# Shaping a minibinder against xylulokinase

The starting design was a 74-residue minibinder that lay against *Faecalicatena* xylulokinase with two helices and a strand. All structures and effects on binding described here are computed predictions, not measurements.

Target sequence: MHRECPDGPSPILVLPYFNGSGTPLCDMESKGAIVGLTLSSTRHDILKGILDSLCYELKFNIETMGKSGIPIQGLRATGGGARSPLWLQTKADVTGLTVETLECKEAGCLGSAVLAAVGAGIYDTIEQAVKQMVRPGMSYRPREEQSGRYQEQYQVYKSLYGCLKPVFHKM

Starting binder: SFDFEPGPFADNSPEALAAFQRRYEAAARRLRRIARRRGLDLDVVEAAFNRLVSYIRRTGMGDDDLIFPDDDDN

The predicted pose of the binder on its target:
Amino acid sequence: MHRECPDGPSPILVLPYFNGSGTPLCDMESKGAIVGLTLSSTRHDILKGILDSLCYELKFNIETMGKSGIPIQGLRATGGGARSPLWLQTKADVTGLTVETLECKEAGCLGSAVLAAVGAGIYDTIEQAVKQMVRPGMSYRPREEQSGRYQEQYQVYKSLYGCLKPVFHKM
Amino acid sequence: SFDFEPGPFADNSPEALAAFQRRYEAAARRLRRIARRRGLDLDVVEAAFNRLVSYIRRTGMGDDDLIFPDDDDN
Repeated sequence: MHRECPDGPSPILVLPYFNGSGTPLCDMESKGAIVGLTLSSTRHDILKGILDSLCYELKFNIETMGKSGIPIQGLRATGGGARSPLWLQTKADVTGLTVETLECKEAGCLGSAVLAAVGAGIYDTIEQAVKQMVRPGMSYRPREEQSGRYQEQYQVYKSLYGCLKPVFHKM
Repeated sequence: SFDFEPGPFADNSPEALAAFQRRYEAAARRLRRIARRRGLDLDVVEAAFNRLVSYIRRTGMGDDDLIFPDDDDN
């Protein structure tokens, strides 16, 4: 599936507001949308469009956090399930932030092990224990050319809701 | 208060939910410390943070930890 997905912005834009907007827009009447379909569109274009939109919304929320006075400087992806390298790289390219994975096979149990190590006096603080017990895995850095292409599509993505809002409210 | 609905991609096991809660609370404490040190409007900062966390949780990006600016260890 993802081997056939584009390694850059999809030509398809997806608004992921299938249950209304709960993010900065706070519009419970919002709907989902798939924009830019043609007869040549593939299911991989749609899938990548969904992945892109998730990252565009993440970017929007990160920007909002930065405007509050506390910029986000990076992301650490945790989890024991399979994570698509395509998704992680898209996340980095779209947000402009490095995404680091953690080399921890027991991610669900790591919190308990960290607390036990601090409680037993092996480490002085939780931060110290995490630093020693969790190793960095892969690092997905923004790629300059791809980030520029995503930035262009991100601007279109942001304008799309405003264009569709009156339509959604009449539906 | 903490009430984030998991999304279709989130790990919903009891262990993962507990781990997420602990990470959220630790991040929130650190965020409040940074905001107070910088003289920021705590309500605005917390609202932006909660929206970001809620989005990450709903989309299955919810295992991501956010890397804040260094708050200068003492």

The binder's L31, I34, L40 and V45 gathered around target I70. Along its second helix, L52 nestled against target N61, I62, M65 and I72, while Y55 covered target L54, E57 and L58. Binder M61 reached target W87, and D63, D65 and I67 made backbone hydrogen bonds along target Q73 to T78.

Each mutant was built on the template, meaning the best design so far. Residues belong to the binder unless marked as the target's.

## F9→L and R23→G

The predicted interaction suffered badly with F9→L and R23→G. F9 had made no steady contact, and R23 had only grazed target T78. The mutant could not be placed reliably, so contacts offer no explanation, though glycine may have destabilized the first helix.

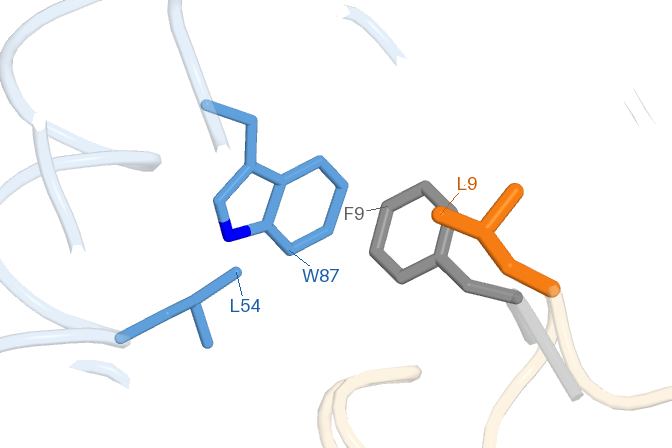
F9→L overlaid on the earlier pose near target L54 and W87, with the old side chain gray, the new orange and target residues blue. Each close-up shows one of several predicted models, with close polar atoms joined by dashes; the discussion ignores those that don't recur across predictions.

## A35→L and L52→I

For the A35→L, L52→I mutant, modelled binding deteriorated sharply, and its position became uncertain. Isoleucine branches closer to the backbone and may have fitted poorly against target I62 and M65. Alternatively, leucine crowded the spot where A35 had brushed target I70.

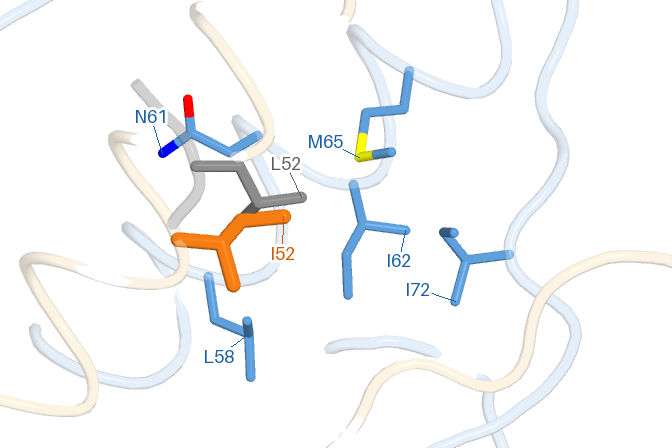
L52→I among target L58, N61, I62, M65 and I72.

## Y55→F and D64→L

The computed effect of Y55→F with D64→L was favorable, and this mutant became the template. F55 kept the ring's packing but lost the hydrogen bond to target L54's backbone. L64 traded a salt bridge with target K91 for packing against target L58, A77 and K91. Burying nonpolar surface plausibly outweighed the lost polar bonds, though neither swap was tested alone.

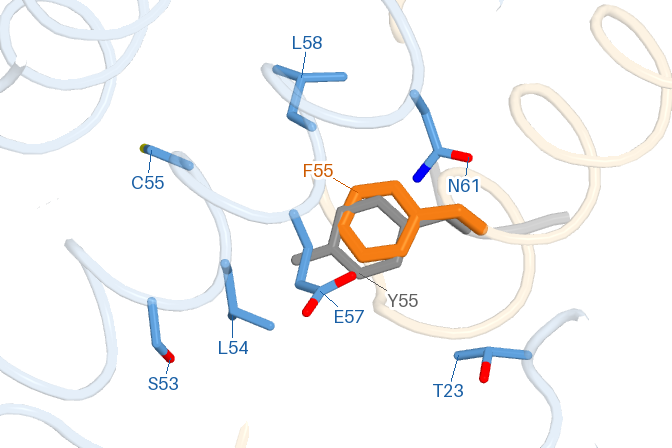
Y55→F beside target L54, E57, L58 and N61.

## V45→S, M61→F and I67→Q

With V45→S, M61→F and I67→Q, predicted recognition was far poorer than the template's. F61 kept methionine's partners, and Q67 added a hydrogen bond to target L75's backbone. The small, polar S45, however, gave up valine's packing on target S68 and I70, a possible source of the loss.

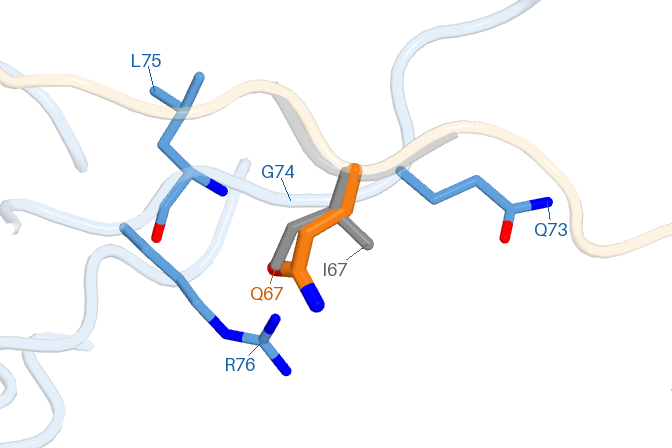
I67→Q along target Q73 to R76.

## D65→E and P69→D

Applied to the template, D65→E and P69→D were predicted to be roughly neutral and were not kept. The longer E65 formed a salt bridge with target R76. D69 gained a backbone hydrogen bond with target P71 but lost proline's contact with target I70. Gains and losses may have cancelled.

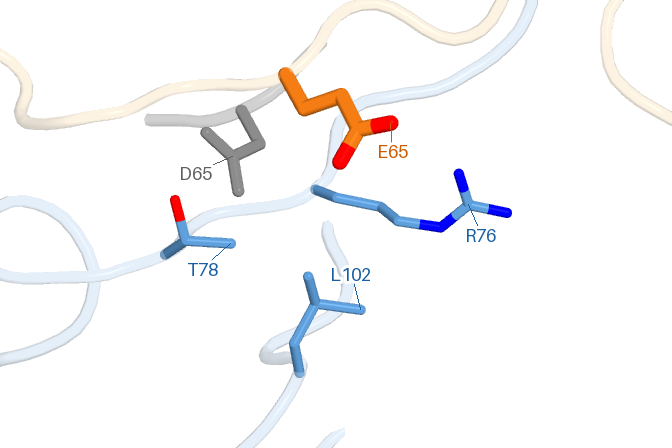
D65→E near target R76, T78 and L102.

## R38→I and L40→I

With R38→I and L40→I, the binder was expected to grip far worse. I40 still rested on target G69 and I70, but I38 could not replace arginine's hydrogen bond to target G69's backbone. That bond, or the local shape where helix meets loop, may have mattered.

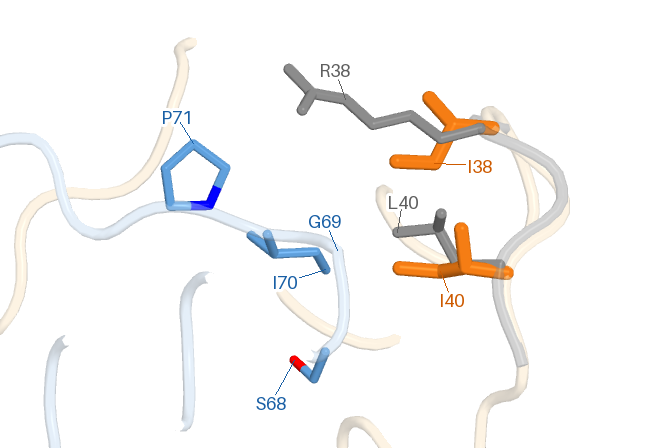
R38→I and L40→I beside target S68 to P71.

## R51→F, L64→V and L66→I

The modelled interaction suffered heavily under R51→F, L64→V and L66→I. F51 lost arginine's hydrogen bond to target N61. The shorter V64 touched target L75 and K91 but no longer reached target L58 or A77, perhaps leaving a gap. I66 retained contact with target I72.

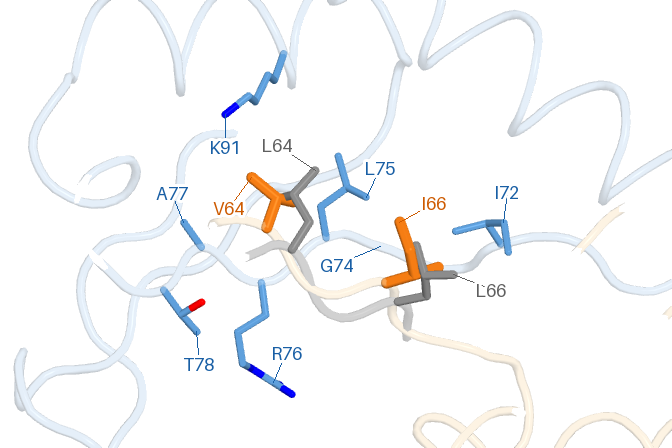
L64→V and L66→I near target I72, L75, A77 and K91.

## L52→F and L64→Q

For L52→F with L64→Q, predicted binding deteriorated. The bulkier F52 lost target I62, while Q64 exchanged leucine's packing for a hydrogen bond to target K91. This again suggests that position 64 benefits more from nonpolar contact than from a polar link to the lysine.

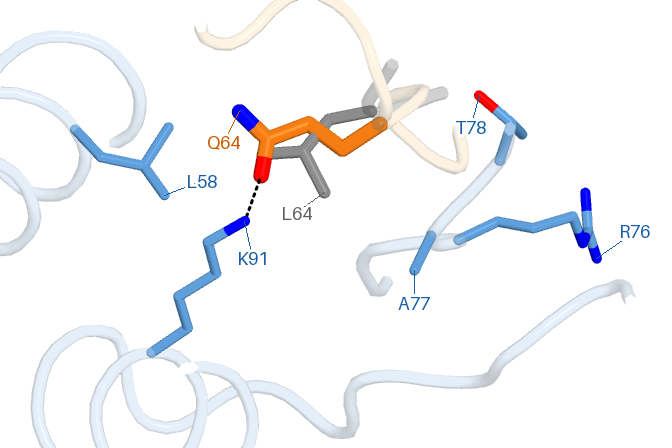
L64→Q near target L58, A77 and K91.

## F2→V and F68→H

In the F2→V, F68→H mutant, computed recognition was poorer than in the template. V2 lost contact with target I46, and the more polar H68 only skimmed target I72, where phenylalanine had packed. Either loss of hydrophobic contact could account for the decline.

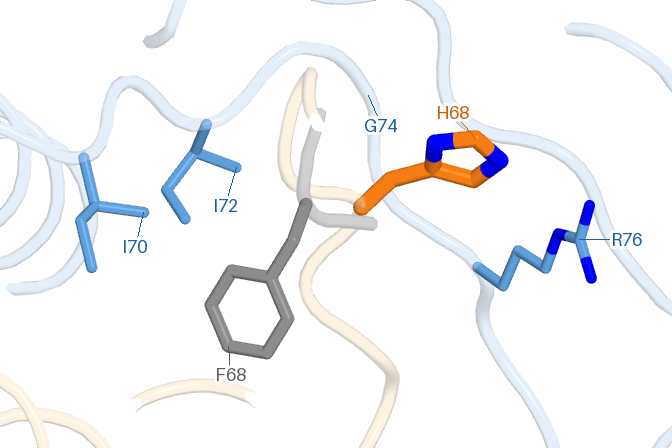
F68→H near target I70, I72, G74 and R76.

## D3→S, E5→H and D65→E

Together, D3→S, E5→H and D65→E favored predicted binding and gave the new template. S3 and H5 lightly touched target R76 and T78, respectively, where their predecessors had no steady contact. E65 kept its backbone bond to target R76 and added packing and a salt bridge. Removing nearby acids may have helped glutamate settle there, but the credit cannot be divided.

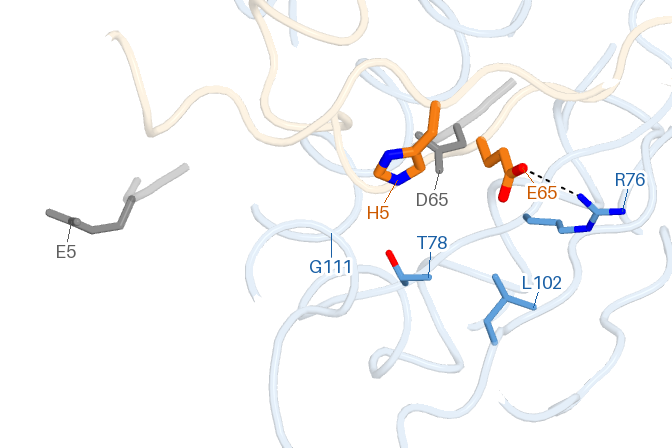
D65→E and E5→H near target R76, T78, L102 and G111.

## F55→Y and P69→E

With F55→Y and P69→E, the modelled grip was much worse. Tyrosine regained its hydrogen bond to target L54 but lost contact with target N61. E69 abandoned proline's packing on target I70 and P71, a nonpolar surface that probably suits a flexible, charged side chain poorly.

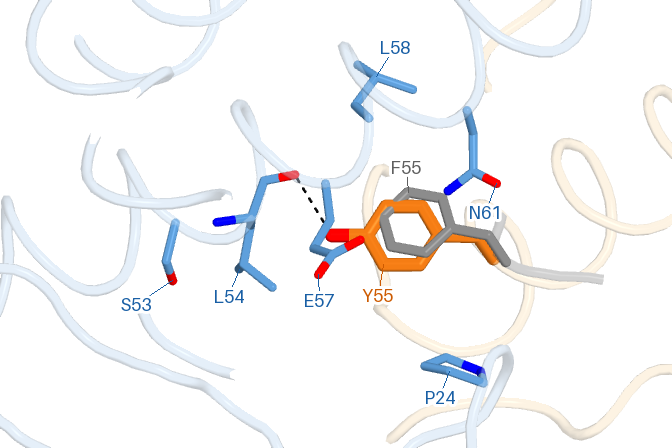
F55→Y beside target L54, E57, L58 and N61.

## L40→Y and M61→W

The computed interaction suffered greatly with L40→Y and M61→W. Y40 kept its neighbors and added a hydrogen bond to target G69's backbone. W61, however, lost methionine's hold on target L54, W87 and K91. The rigid indole was perhaps too large for that site.

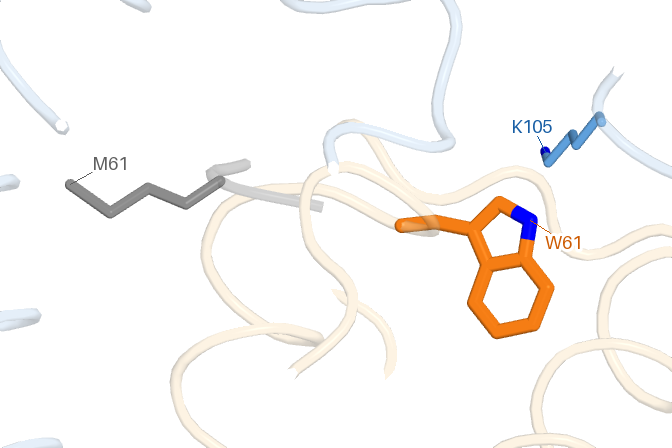
M61→W near target K105, with the old binder overlaid on the new pose.

## S1→M and E65→M

For S1→M with E65→M, expected binding deteriorated. M1 lost only a glancing touch on target Q73. Binder M65 preserved the backbone bond and packing with target R76 but could not form the salt bridge, which suggests that charge mattered there.

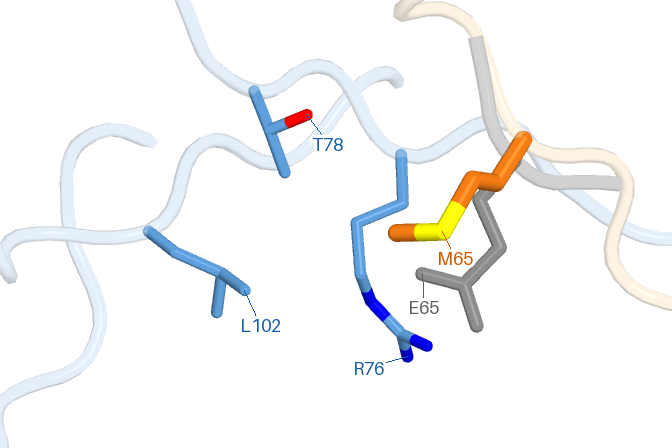
E65→M near target R76, T78 and L102.

## S3→E, I56→L and G62→S

With S3→E, I56→L and G62→S, predicted recognition fell below the template's. E3 lost serine's light contact with target R76, L56 just reached target L58, and position 62 still had no steady partner. These small shifts do not clearly explain the result.

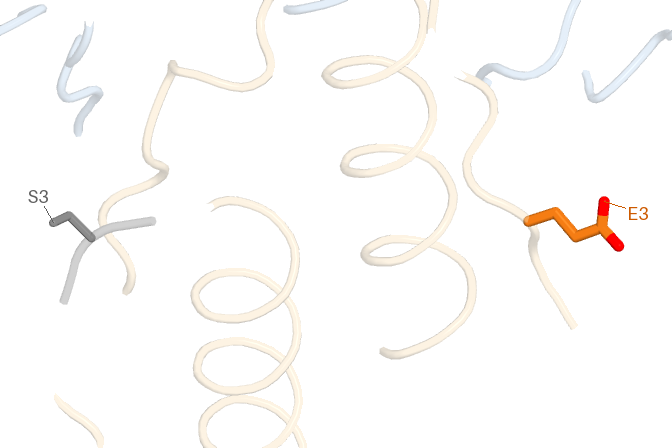
S3→E with the old binder overlaid on the new pose and no target residue close enough to draw.

## V44→K, R58→Y and I67→Y

Applied to the template, V44→K, R58→Y and I67→Y strongly disfavored modelled binding. K44 and Y58 kept their predecessors' partners, while Y67 spread along the target strand and hydrogen-bonded to target E100. Elsewhere, L31 and F68 lost target M65, and P69 lost target I70. The new contacts may have come at the expense of more valuable packing.

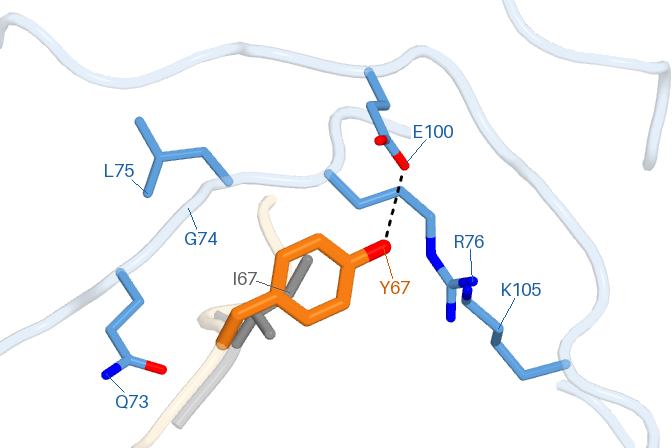
I67→Y near target Q73 to R76, E100 and K105.

## L66→I and I67→V

With L66→I and I67→V, the predicted grip was about the same, and the template stayed. I66 met target I72 as L52 left it, and V67 preserved isoleucine's backbone bonds and packing. Both new residues suit strands, which may explain the tolerance.

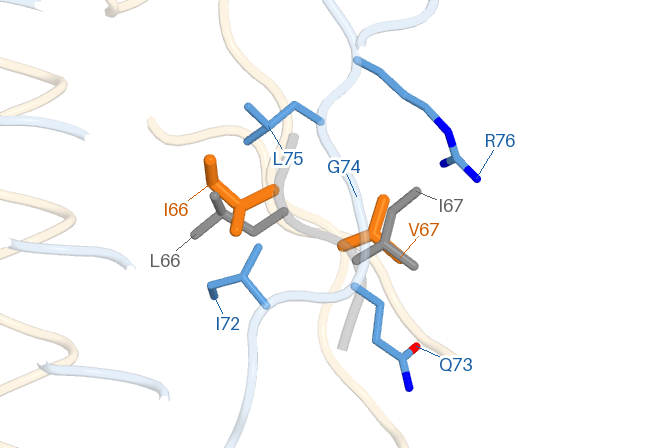
L66→I and I67→V along target I72 to R76.

## L31→I, L64→F and F68→M

The predicted interaction suffered with L31→I, L64→F and F68→M. Positions 31 and 68 both lost target M65. F64 held target L58 and L75 but lost target A77 and K91, hinting that shape mattered there as well as hydrophobicity.

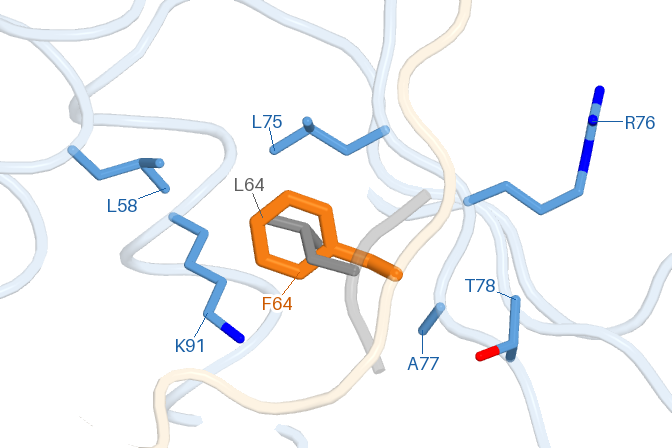
L64→F near target L58, L75, A77 and K91.

## The final design and what this target wants

The best design carried D3→S, E5→H, Y55→F, D64→L and D65→E. It was predicted to bind far better than the start, with a confidently modelled interface.

Final binder: SFSFHPGPFADNSPEALAAFQRRYEAAARRLRRIARRRGLDLDVVEAAFNRLVSFIRRTGMGDLELIFPDDDDN

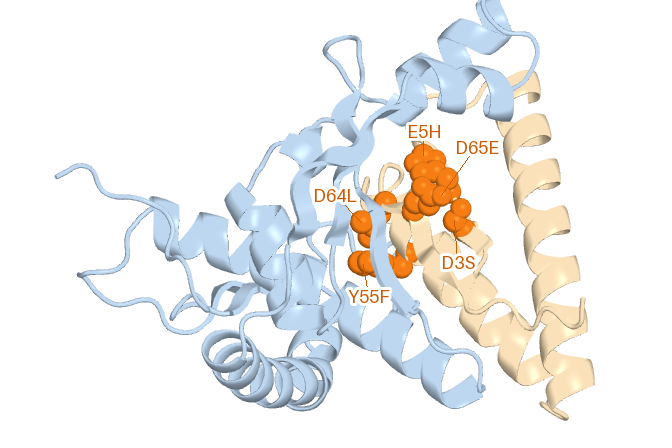
The final complex, with the target pale blue, the binder pale orange and side chains changed from the start as orange spheres.

The predictions favor a binder that pairs its backbone with target Q73 to T78 through positions 63, 65 and 67, then surrounds that pairing with well-fitted nonpolar side chains. These include leucine at 64 and phenylalanine at 55 around target L58, leucine at 52, and flexible methionine at 61 against target W87. Binder L31, L40, V45, F68 and P69 cover the patch around target M65 and I70. Glutamate at 65 complements target R76, apparently best without acids at 3 and 5.

The predictions tolerate conservative swaps at 66 and 67. They disfavor designs with aromatics at 61, smaller, bulkier or polar residues at 64, or polar residues at 45 and 68, although every such swap was tested alongside others. An added hydrogen bond repeatedly failed to improve a mutant that had also lost nonpolar packing.